The target is a DNA breaking-rejoining protein from Massilia, possibly a single domain of it.

Target sequence: MHATIMIGLAAVTAQAIAQPVAAQEQTKETAIALPGEGRSVSFEGAIRGYGAADYVFRAPAGRALRVELETASKSTYFNIIQDGKDEALFVGSLGGNLFDAALPEQGTYRVKVYQMRNAARKGATAHYELRVR

Starting antibody heavy (HC) and light (LC) variable domains, each numbered sequentially: VH: EVQLQESGPSLVKPSQTLSLTCSVTGDSITNGKWSWIRKFPGNKLEYMGYIWGEGKAKYHPSLKSRISITRDTSKNQHYLQLSSVTTEDTATYYCANSKGEYWGEGTLVTVSA VL: DIVLTQSPATLSVTPGDSVSLSCRASQSITDYFHWYQQKSHESPRLLIKYADTLESGIPSRFSGSGSGTDFTLSINSVETEDFGMYFCQQSEDRLYTFGGGTKLEIK

In silico complex, binder last:
Amino acid sequence: MHATIMIGLAAVTAQAIAQPVAAQEQTKETAIALPGEGRSVSFEGAIRGYGAADYVFRAPAGRALRVELETASKSTYFNIIQDGKDEALFVGSLGGNLFDAALPEQGTYRVKVYQMRNAARKGATAHYELRVR
Amino acid sequence: EVQLQESGPSLVKPSQTLSLTCSVTGDSITNGKWSWIRKFPGNKLEYMGYIWGEGKAKYHPSLKSRISITRDTSKNQHYLQLSSVTTEDTATYYCANSKGEYWGEGTLVTVSA
Amino acid sequence: DIVLTQSPATLSVTPGDSVSLSCRASQSITDYFHWYQQKSHESPRLLIKYADTLESGIPSRFSGSGSGTDFTLSINSVETEDFGMYFCQQSEDRLYTFGGGTKLEIK
Repeated sequence: MHATIMIGLAAVTAQAIAQPVAAQEQTKETAIALPGEGRSVSFEGAIRGYGAADYVFRAPAGRALRVELETASKSTYFNIIQDGKDEALFVGSLGGNLFDAALPEQGTYRVKVYQMRNAARKGATAHYELRVR
Repeated sequence: EVQLQESGPSLVKPSQTLSLTCSVTGDSITNGKWSWIRKFPGNKLEYMGYIWGEGKAKYHPSLKSRISITRDTSKNQHYLQLSSVTTEDTATYYCANSKGEYWGEGTLVTVSA
Repeated sequence: DIVLTQSPATLSVTPGDSVSLSCRASQSITDYFHWYQQKSHESPRLLIKYADTLESGIPSRFSGSGSGTDFTLSINSVETEDFGMYFCQQSEDRLYTFGGGTKLEIK
């Protein structure tokens, strides 16, 4: 089984609509910049099975961060992970599909969109919209 | 180019169910979210709700007891049903993609005895 | 619900005038706020997305500004094809709401 999803940044092109926006089965990493004050940014995509979408950014300590996931899937969540830490800052399967808090440290963070194991094992497809501010 | 077209009866009697079809060409309805909006006499717009291509719908709370939005991916269509209509449901009904980039031409539905 | 209040309800102008239309939100929102035009016998047309971004194909005499609770649509040098209804819309809540509209009419 092979996912042909190549590049998260490429997913915003017309070719991404034809292929990679169709659900991916591998983890895809997209570097992003957090929006300025009073602004939001959204990322749309799809994942399949054990595939995931990672949105990676740098932030200073104390940055107010809001992450919201909308999906038709009842088994799709996100986690927030700071690079270099053993435990996630936020676990969506426990906390739901909204994180709204100040970041504790300066560093590199990732928002990982994923499916729970039962849905992932069945090869389910989940379309989503991730809003970040 | 994405095109949307509403179809259905133009006259519905009070207490009946209003049923409309939105036919989409130029894109698959499995992509993104698709909305129903209506415009009342007097030029007021009301967002009614939307549906994901996977079939999950969300409805404006004012309509939640009377509205159903469904889809048929094999026909590339989505549908509005509004039950227990009254004359206050007389409006022009539009379908659109949820980003508001593409709208149907709209269809006037009159609710009258 | 996020309530959007548009003013004025009607704006009468002569072609060539410059005008501003106001929309106020009942609570602070991000730039997930948009402007639509609807001319007689036409469907709504997206003009400005995300508070200040001109939609493709829209003339540059249209512009949007504002943040928080106060948003403005500006039209520099109104042309005869600009007369009609203008609606604001928020997408901060995914169950969108529209303002009550401003009618732009010839004086």

All structures and outcomes here are computed predictions about the binding interface, not measurements.

## Trial 1: LC T30V/E92D

LC Thr30 rests against target Gly38, Arg39 and Arg133 and hydrogen-bonds to Ser40. LC Glu92 forms a salt bridge with target Arg133 and a backbone hydrogen bond to Arg131. What does T30V/E92D do?

Prediction: A gain, and both swaps are kept. LC Val30 retains the packing and LC Asp92 the backbone bond, but the side-chain bond and salt bridge disappear. The pose shifts: LC Asp31 gains a hydrogen bond to target Ser40 and loses one to Gly38, LC Arg94 settles against target Arg131, and LC Tyr32 releases target Ser42. The new seating may explain the gain, but neither swap can be credited alone.

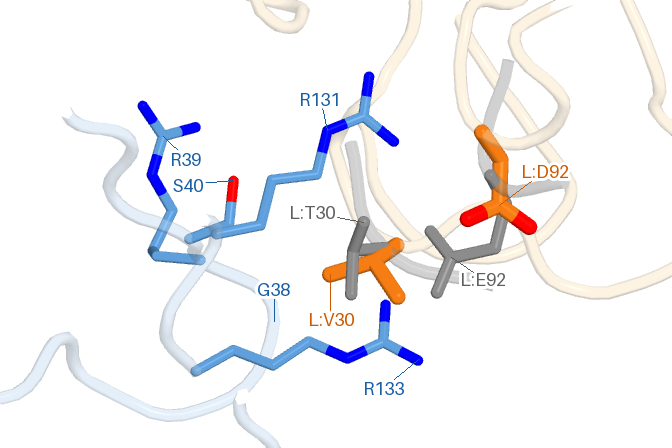
LC T30V/E92D near target Gly38, Arg39, Ser40, Arg131 and Arg133, with old side chains gray, new ones orange and target residues blue. Dashes in these pictures mark polar contacts in a single prediction; only those that persist from model to model count as bonds in the text.

## Trial 2: LC S91L

LC Ser91, in CDR-L3, hydrogen-bonds to target Arg131 through its backbone. How does the larger, hydrophobic leucine fare?

Prediction: It ranks far worse. The backbone bond survives, so the contacts do not explain the loss. Leucine may be too bulky here.

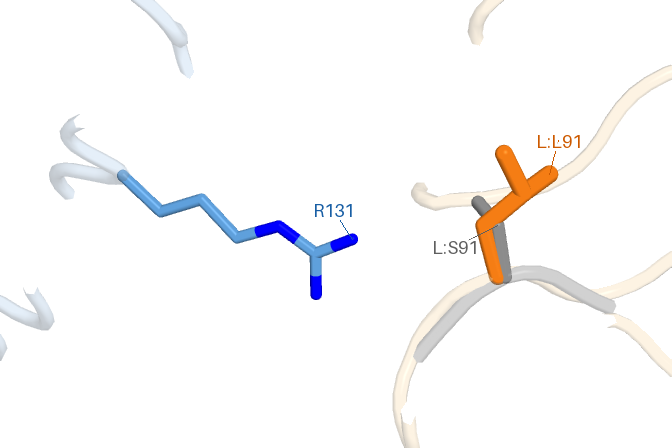
LC S91L beside target Arg131.

## Trial 3: LC D52I

LC Asp52, in CDR-L2, forms a salt bridge with Arg39 in a target loop. What happens when isoleucine removes the charge?

Prediction: The effect is positive, and D52I joins the best design so far. LC Ile52 packs against target Arg39. Arginine has a hydrocarbon stem as well as a charged tip, and nonpolar contact may be worth more here than the salt bridge, especially as LC Asp31 already pairs with that charge.

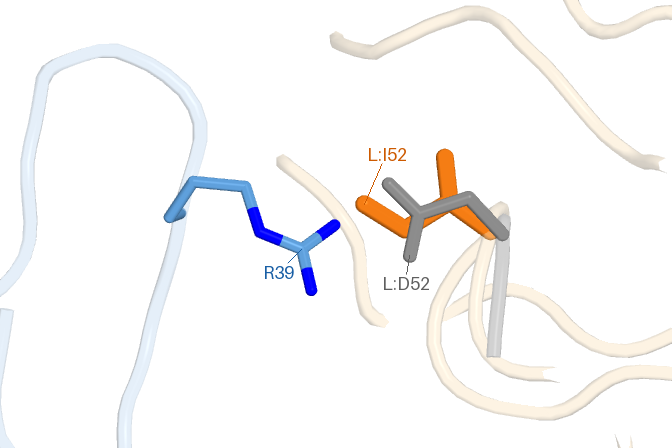
LC D52I beside target Arg39.

## Trial 4: LC S91L

LC Ser91 still makes its backbone bond to target Arg131. How does leucine do now that LC Ile52 is in place?

Prediction: Again a loss, though a smaller one. The bond remains, and the repeat suggests that the trouble lies with the side chain itself. Serine stays.

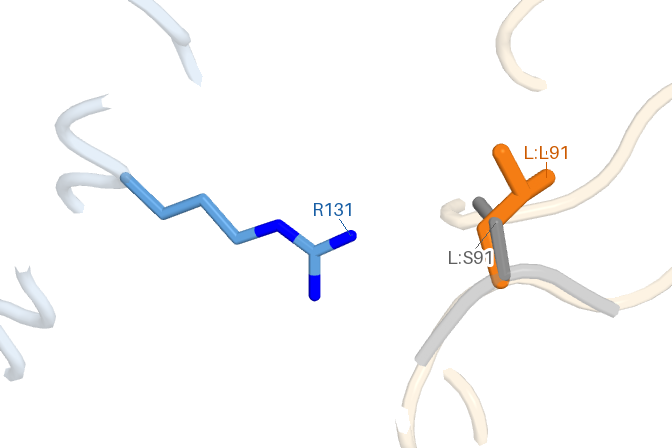
LC S91L with target Arg131.

## Trial 5: LC D31L

LC Asp31, in CDR-L1, packs against target Arg39 and Ser40. It forms a salt bridge with the arginine and hydrogen-bonds to the serine's backbone and side chain. What if this aspartate also turns hydrophobic?

Prediction: The swap is very harmful, and the model cannot place the antibody reliably. Leucine offers neither charge nor side-chain hydrogen bonds, which this position probably needs.

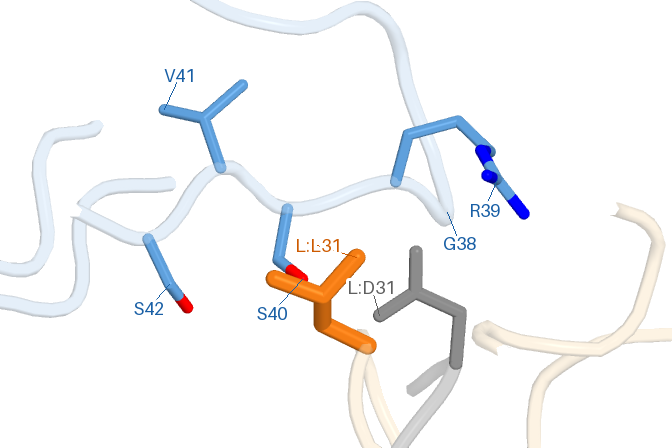
LC D31L, laid onto the earlier design's pose, with target Gly38 through Ser42.

## Trial 6: HC K33Y/E54Y

HC Lys33, in CDR-H1, forms salt bridges with target Glu70 and Glu129. HC Glu54, in CDR-H2, lies against target Ala72 and His127 and hydrogen-bonds to the histidine's backbone and side chain. What comes of making both tyrosine?

Prediction: A large loss, with no dependable pose. Removing a positive charge beside target glutamates is a plausible cause, as is disturbing the bonds to His127. The trial cannot separate the two.

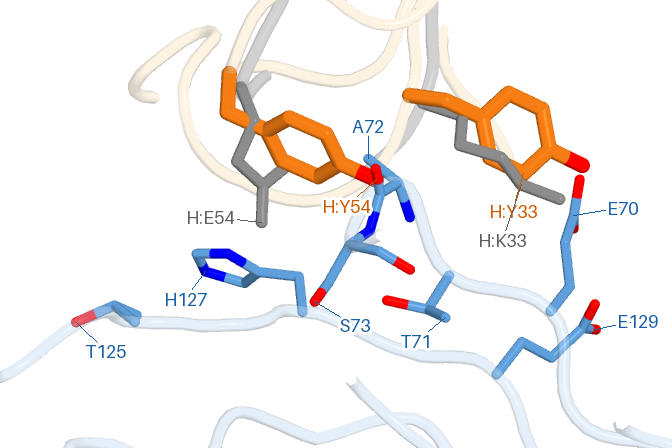
HC K33Y/E54Y, laid onto the earlier design's pose, near target Glu70, Ala72, His127 and Glu129.

## Trial 7: LC S91Q

LC Ser91 holds target Arg131 by a backbone bond. How does glutamine, longer but still polar, compare?

Prediction: The design is expected to bind much more weakly. The backbone bond persists, LC Asp92 gains a salt bridge with target Arg133, and HC Ser28 meets target Pro20, so the contacts give no clear cause. With both leucine and glutamine losing, size seems a likelier problem than polarity.

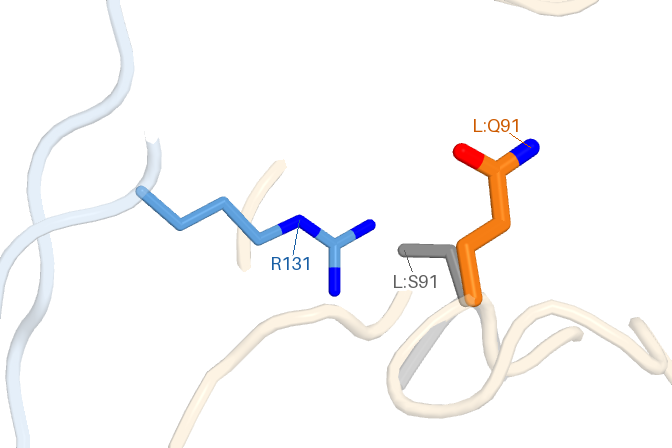
LC S91Q beside target Arg131, with the old binder laid onto the new pose.

## Trial 8: LC D92K

LC Asp92 also bonds to target Arg131 through its backbone. What does reversing its charge do?

Prediction: The effect is strongly negative. LC Lys92 loses that bond and sits near the like charge of target Arg66. A few contacts appear elsewhere, but LC Arg94 loses its salt bridges to target Glu68 and Glu129. Repulsion from the target's arginines probably unsettles CDR-L3.

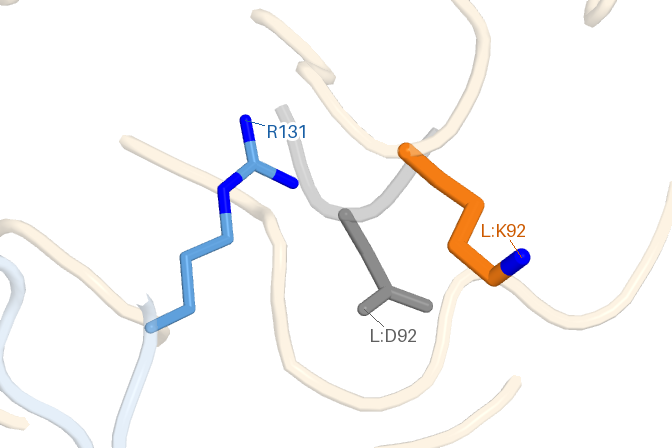
LC D92K beside target Arg131.

## Trial 9: LC D31N

LC Asp31 pairs with target Arg39 and hydrogen-bonds to Ser40. What happens with asparagine, similar in shape but neutral?

Prediction: It ranks far worse. LC Asn31 keeps only the bond to the target's Ser40 backbone, and HC Lys33 loses its salt bridge to target Glu129. New bonds from LC Tyr32 and Asp92 do not compensate. Shape alone appears insufficient without the negative charge.

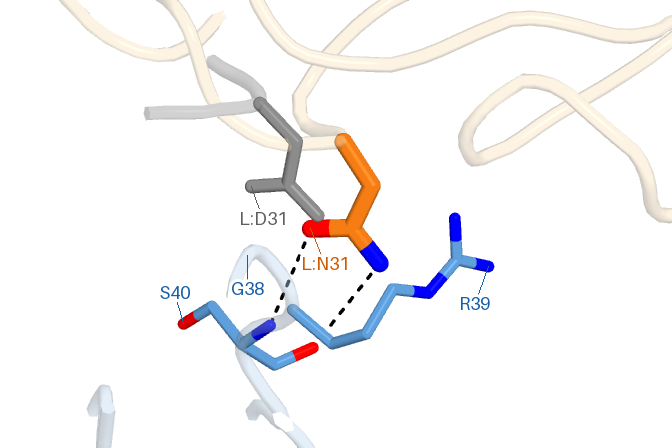
LC D31N with target Gly38, Arg39 and Ser40.

## Trial 10: LC R94S

LC Arg94, in CDR-L3, forms salt bridges with target Glu68, Glu70 and Glu129. It also lies against target Arg131, a like charge. What is the net effect of a small, neutral serine?

Prediction: A large loss. LC Ser94 only grazes target Glu70, and the salt bridges are gone. Attraction to this acidic cluster evidently outweighs any repulsion from Arg131.

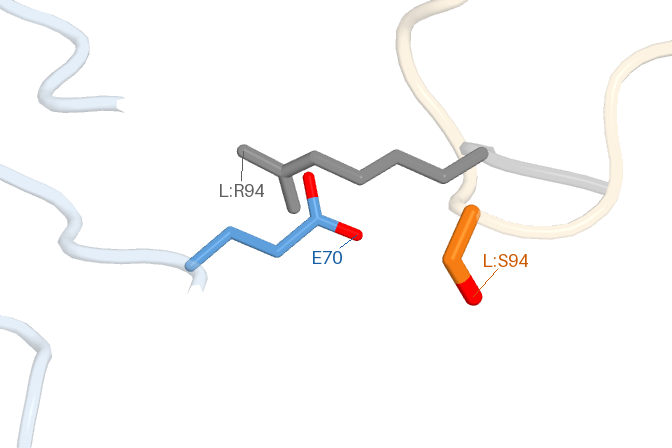
LC R94S beside target Glu70, with the old binder laid onto the new pose.

## Trial 11: LC D92S

LC Asp92 contacts target Arg131 through its backbone. Does it matter if the side chain becomes serine?

Prediction: The swap is very harmful. The backbone bond is intact, leaving the result unexplained by direct contacts. Since lysine also loses, a negative charge near target Arg131 and Arg133 may help even without a salt bridge.

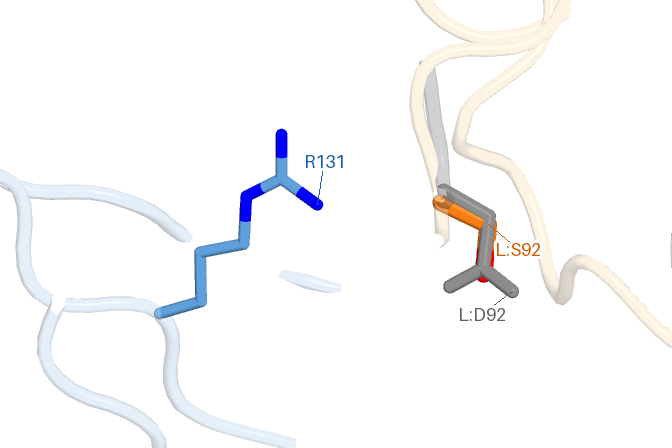
LC D92S beside target Arg131.

## Trial 12: LC Y50T

LC Tyr50, in CDR-L2, makes a backbone hydrogen bond to target Arg39. What follows when threonine replaces the ring?

Prediction: The swap is helpful and is carried forward. LC Thr50 preserves the bond. Elsewhere, the HC Thr30 backbone bonds to target His127, and HC Asn31 packs against target Val21. A more compact side chain may let the whole antibody settle better.

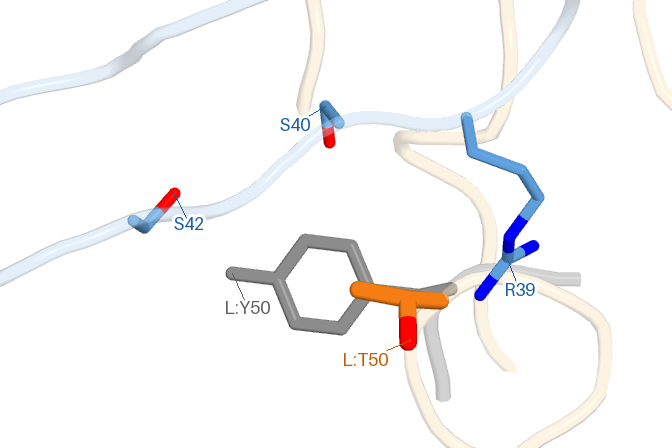
LC Y50T near target Arg39, Ser40 and Ser42.

## Trial 13: LC D31T/T50S

LC Asp31 engages target Arg39 and Ser40, while LC Thr50 bonds to the same arginine through its backbone. How does D31T/T50S change things?

Prediction: Binding is modelled as much weaker. LC Thr31 merely packs against target Arg39, and LC Ser50 hardly reaches it. Contacts from HC Asn31 to target Val21 and from LC Ser67 to target Gly38 also vanish. Losing the aspartate could be enough, given the earlier swaps there, so serine's own effect is unknown.

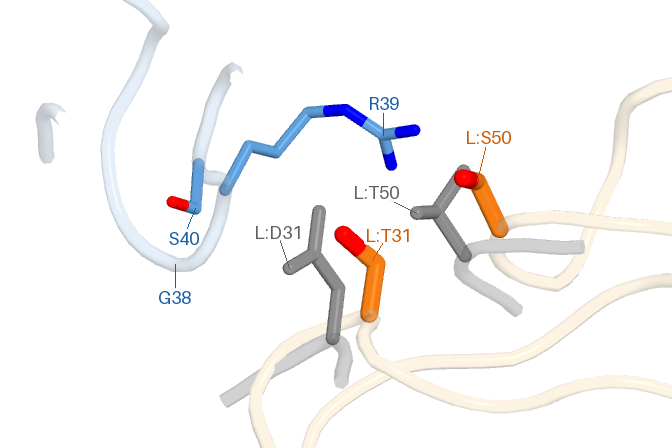
LC D31T/T50S with target Gly38, Arg39 and Ser40.

## Trial 14: LC T50V

LC Thr50 has its backbone bond to target Arg39. What if valine replaces its hydroxyl with a methyl group?

Prediction: The swap is harmless, ranking about the same, and threonine stays. LC Val50 makes the same bond. A compact, branched shape seems to matter more than the hydroxyl.

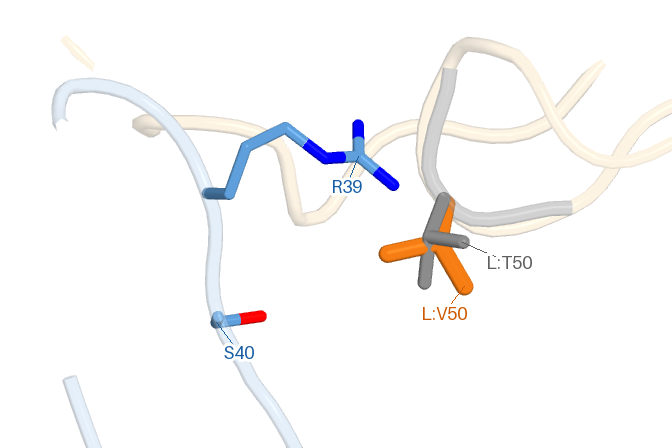
LC T50V near target Arg39 and Ser40.

## Trial 15: LC I52P/R94K

LC Ile52 packs against target Arg39, and LC Arg94 bridges to target Glu68, Glu70 and Glu129. What do proline and lysine do in their places?

Prediction: They rank far worse, and the pose becomes uncertain. Proline may distort CDR-L2, or lysine may be unable to span the glutamates as arginine's broad tip does. Either swap, or both, could be responsible.

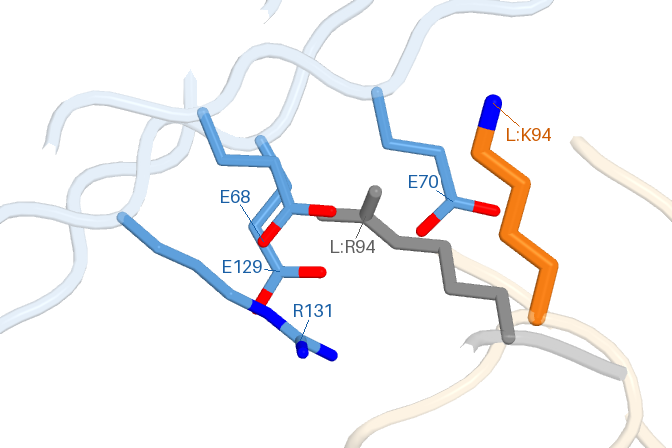
LC R94K with target Glu68, Glu70, Glu129 and Arg131.

## Trial 16: LC D31G

LC Asp31 uses its side chain to hold target Arg39 and Ser40. What happens with glycine, which has none?

Prediction: A large loss. LC Gly31 only brushes target Gly38 and Ser40, and LC Thr50 loses its bond to target Arg39. LC Val30 and Asp92 gain bonds to target Arg133, but these apparently cannot replace the hold on the loop.

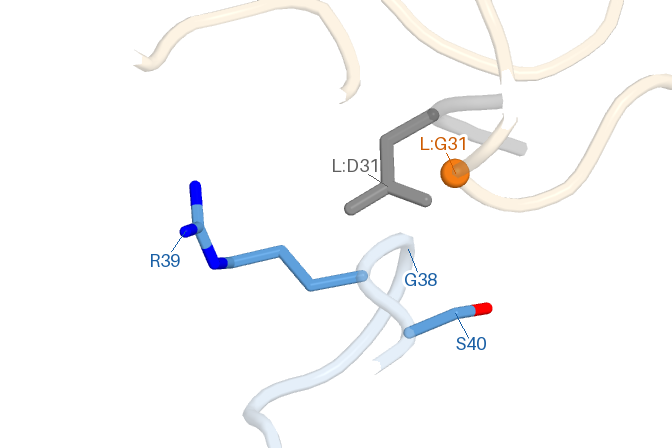
LC D31G with target Gly38, Arg39 and Ser40.

## Trial 17: LC D31E

LC Asp31 places its carboxylate by target Arg39 and Ser40. How does glutamate, with the same charge and one more carbon, perform?

Prediction: The effect is strongly negative, and no trustworthy pose emerges. Taken with the other swaps here, this suggests that the site needs both aspartate's charge and its short reach.

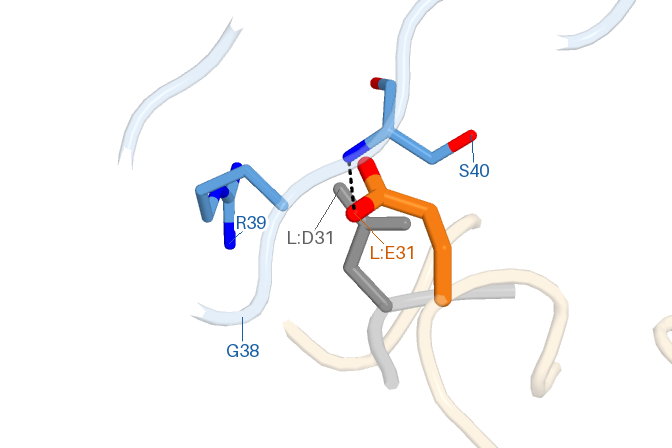
LC D31E with target Gly38, Arg39 and Ser40.

## The best design and what the target wants

The best design comes from trial 12 and carries LC T30V/Y50T/D52I/E92D. It is predicted to bind much more tightly than the start, with a confidently modelled interface.

Final sequence: VH: EVQLQESGPSLVKPSQTLSLTCSVTGDSITNGKWSWIRKFPGNKLEYMGYIWGEGKAKYHPSLKSRISITRDTSKNQHYLQLSSVTTEDTATYYCANSKGEYWGEGTLVTVSA VL: DIVLTQSPATLSVTPGDSVSLSCRASQSIVDYFHWYQQKSHESPRLLIKTAITLESGIPSRFSGSGSGTDFTLSINSVETEDFGMYFCQQSDDRLYTFGGGTKLEIK

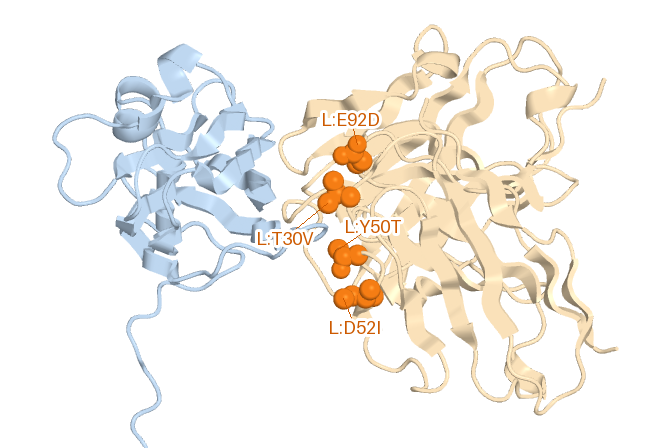
The final complex, target pale blue and binder pale orange, with side chains that differ from the start as orange spheres.

At the target's Gly38–Ser40 loop, the predictions favor aspartate at LC 31, since every replacement tried loses heavily, even glutamate. Around it they favor isoleucine at LC 52 against target Arg39, and compact threonine or valine at LC 50. LC Val30 packs on target Gly38 and Arg133, though its benefit is never isolated.

Beside target Arg131, they favor small serine at LC 91 and a negative charge at LC 92. The acidic strand surface of target Glu68, Glu70 and Glu129 calls for positive partners, clearly LC Arg94 and probably HC Lys33. HC Glu54 holds target His127 but is changed only in a pair. HC Trp52, lying across target Glu70 to Ala72, His127 and Tyr128, goes untested, as does HC Tyr50, which bonds to target Glu70.

The predictions argue against enlarging LC 91, putting a positive charge at LC 92, or neutralizing LC 31, 92 or 94. They do not reward every salt bridge, however: the best design gives up those at LC 52 and 92 while keeping the ones that sit within wider networks of contacts.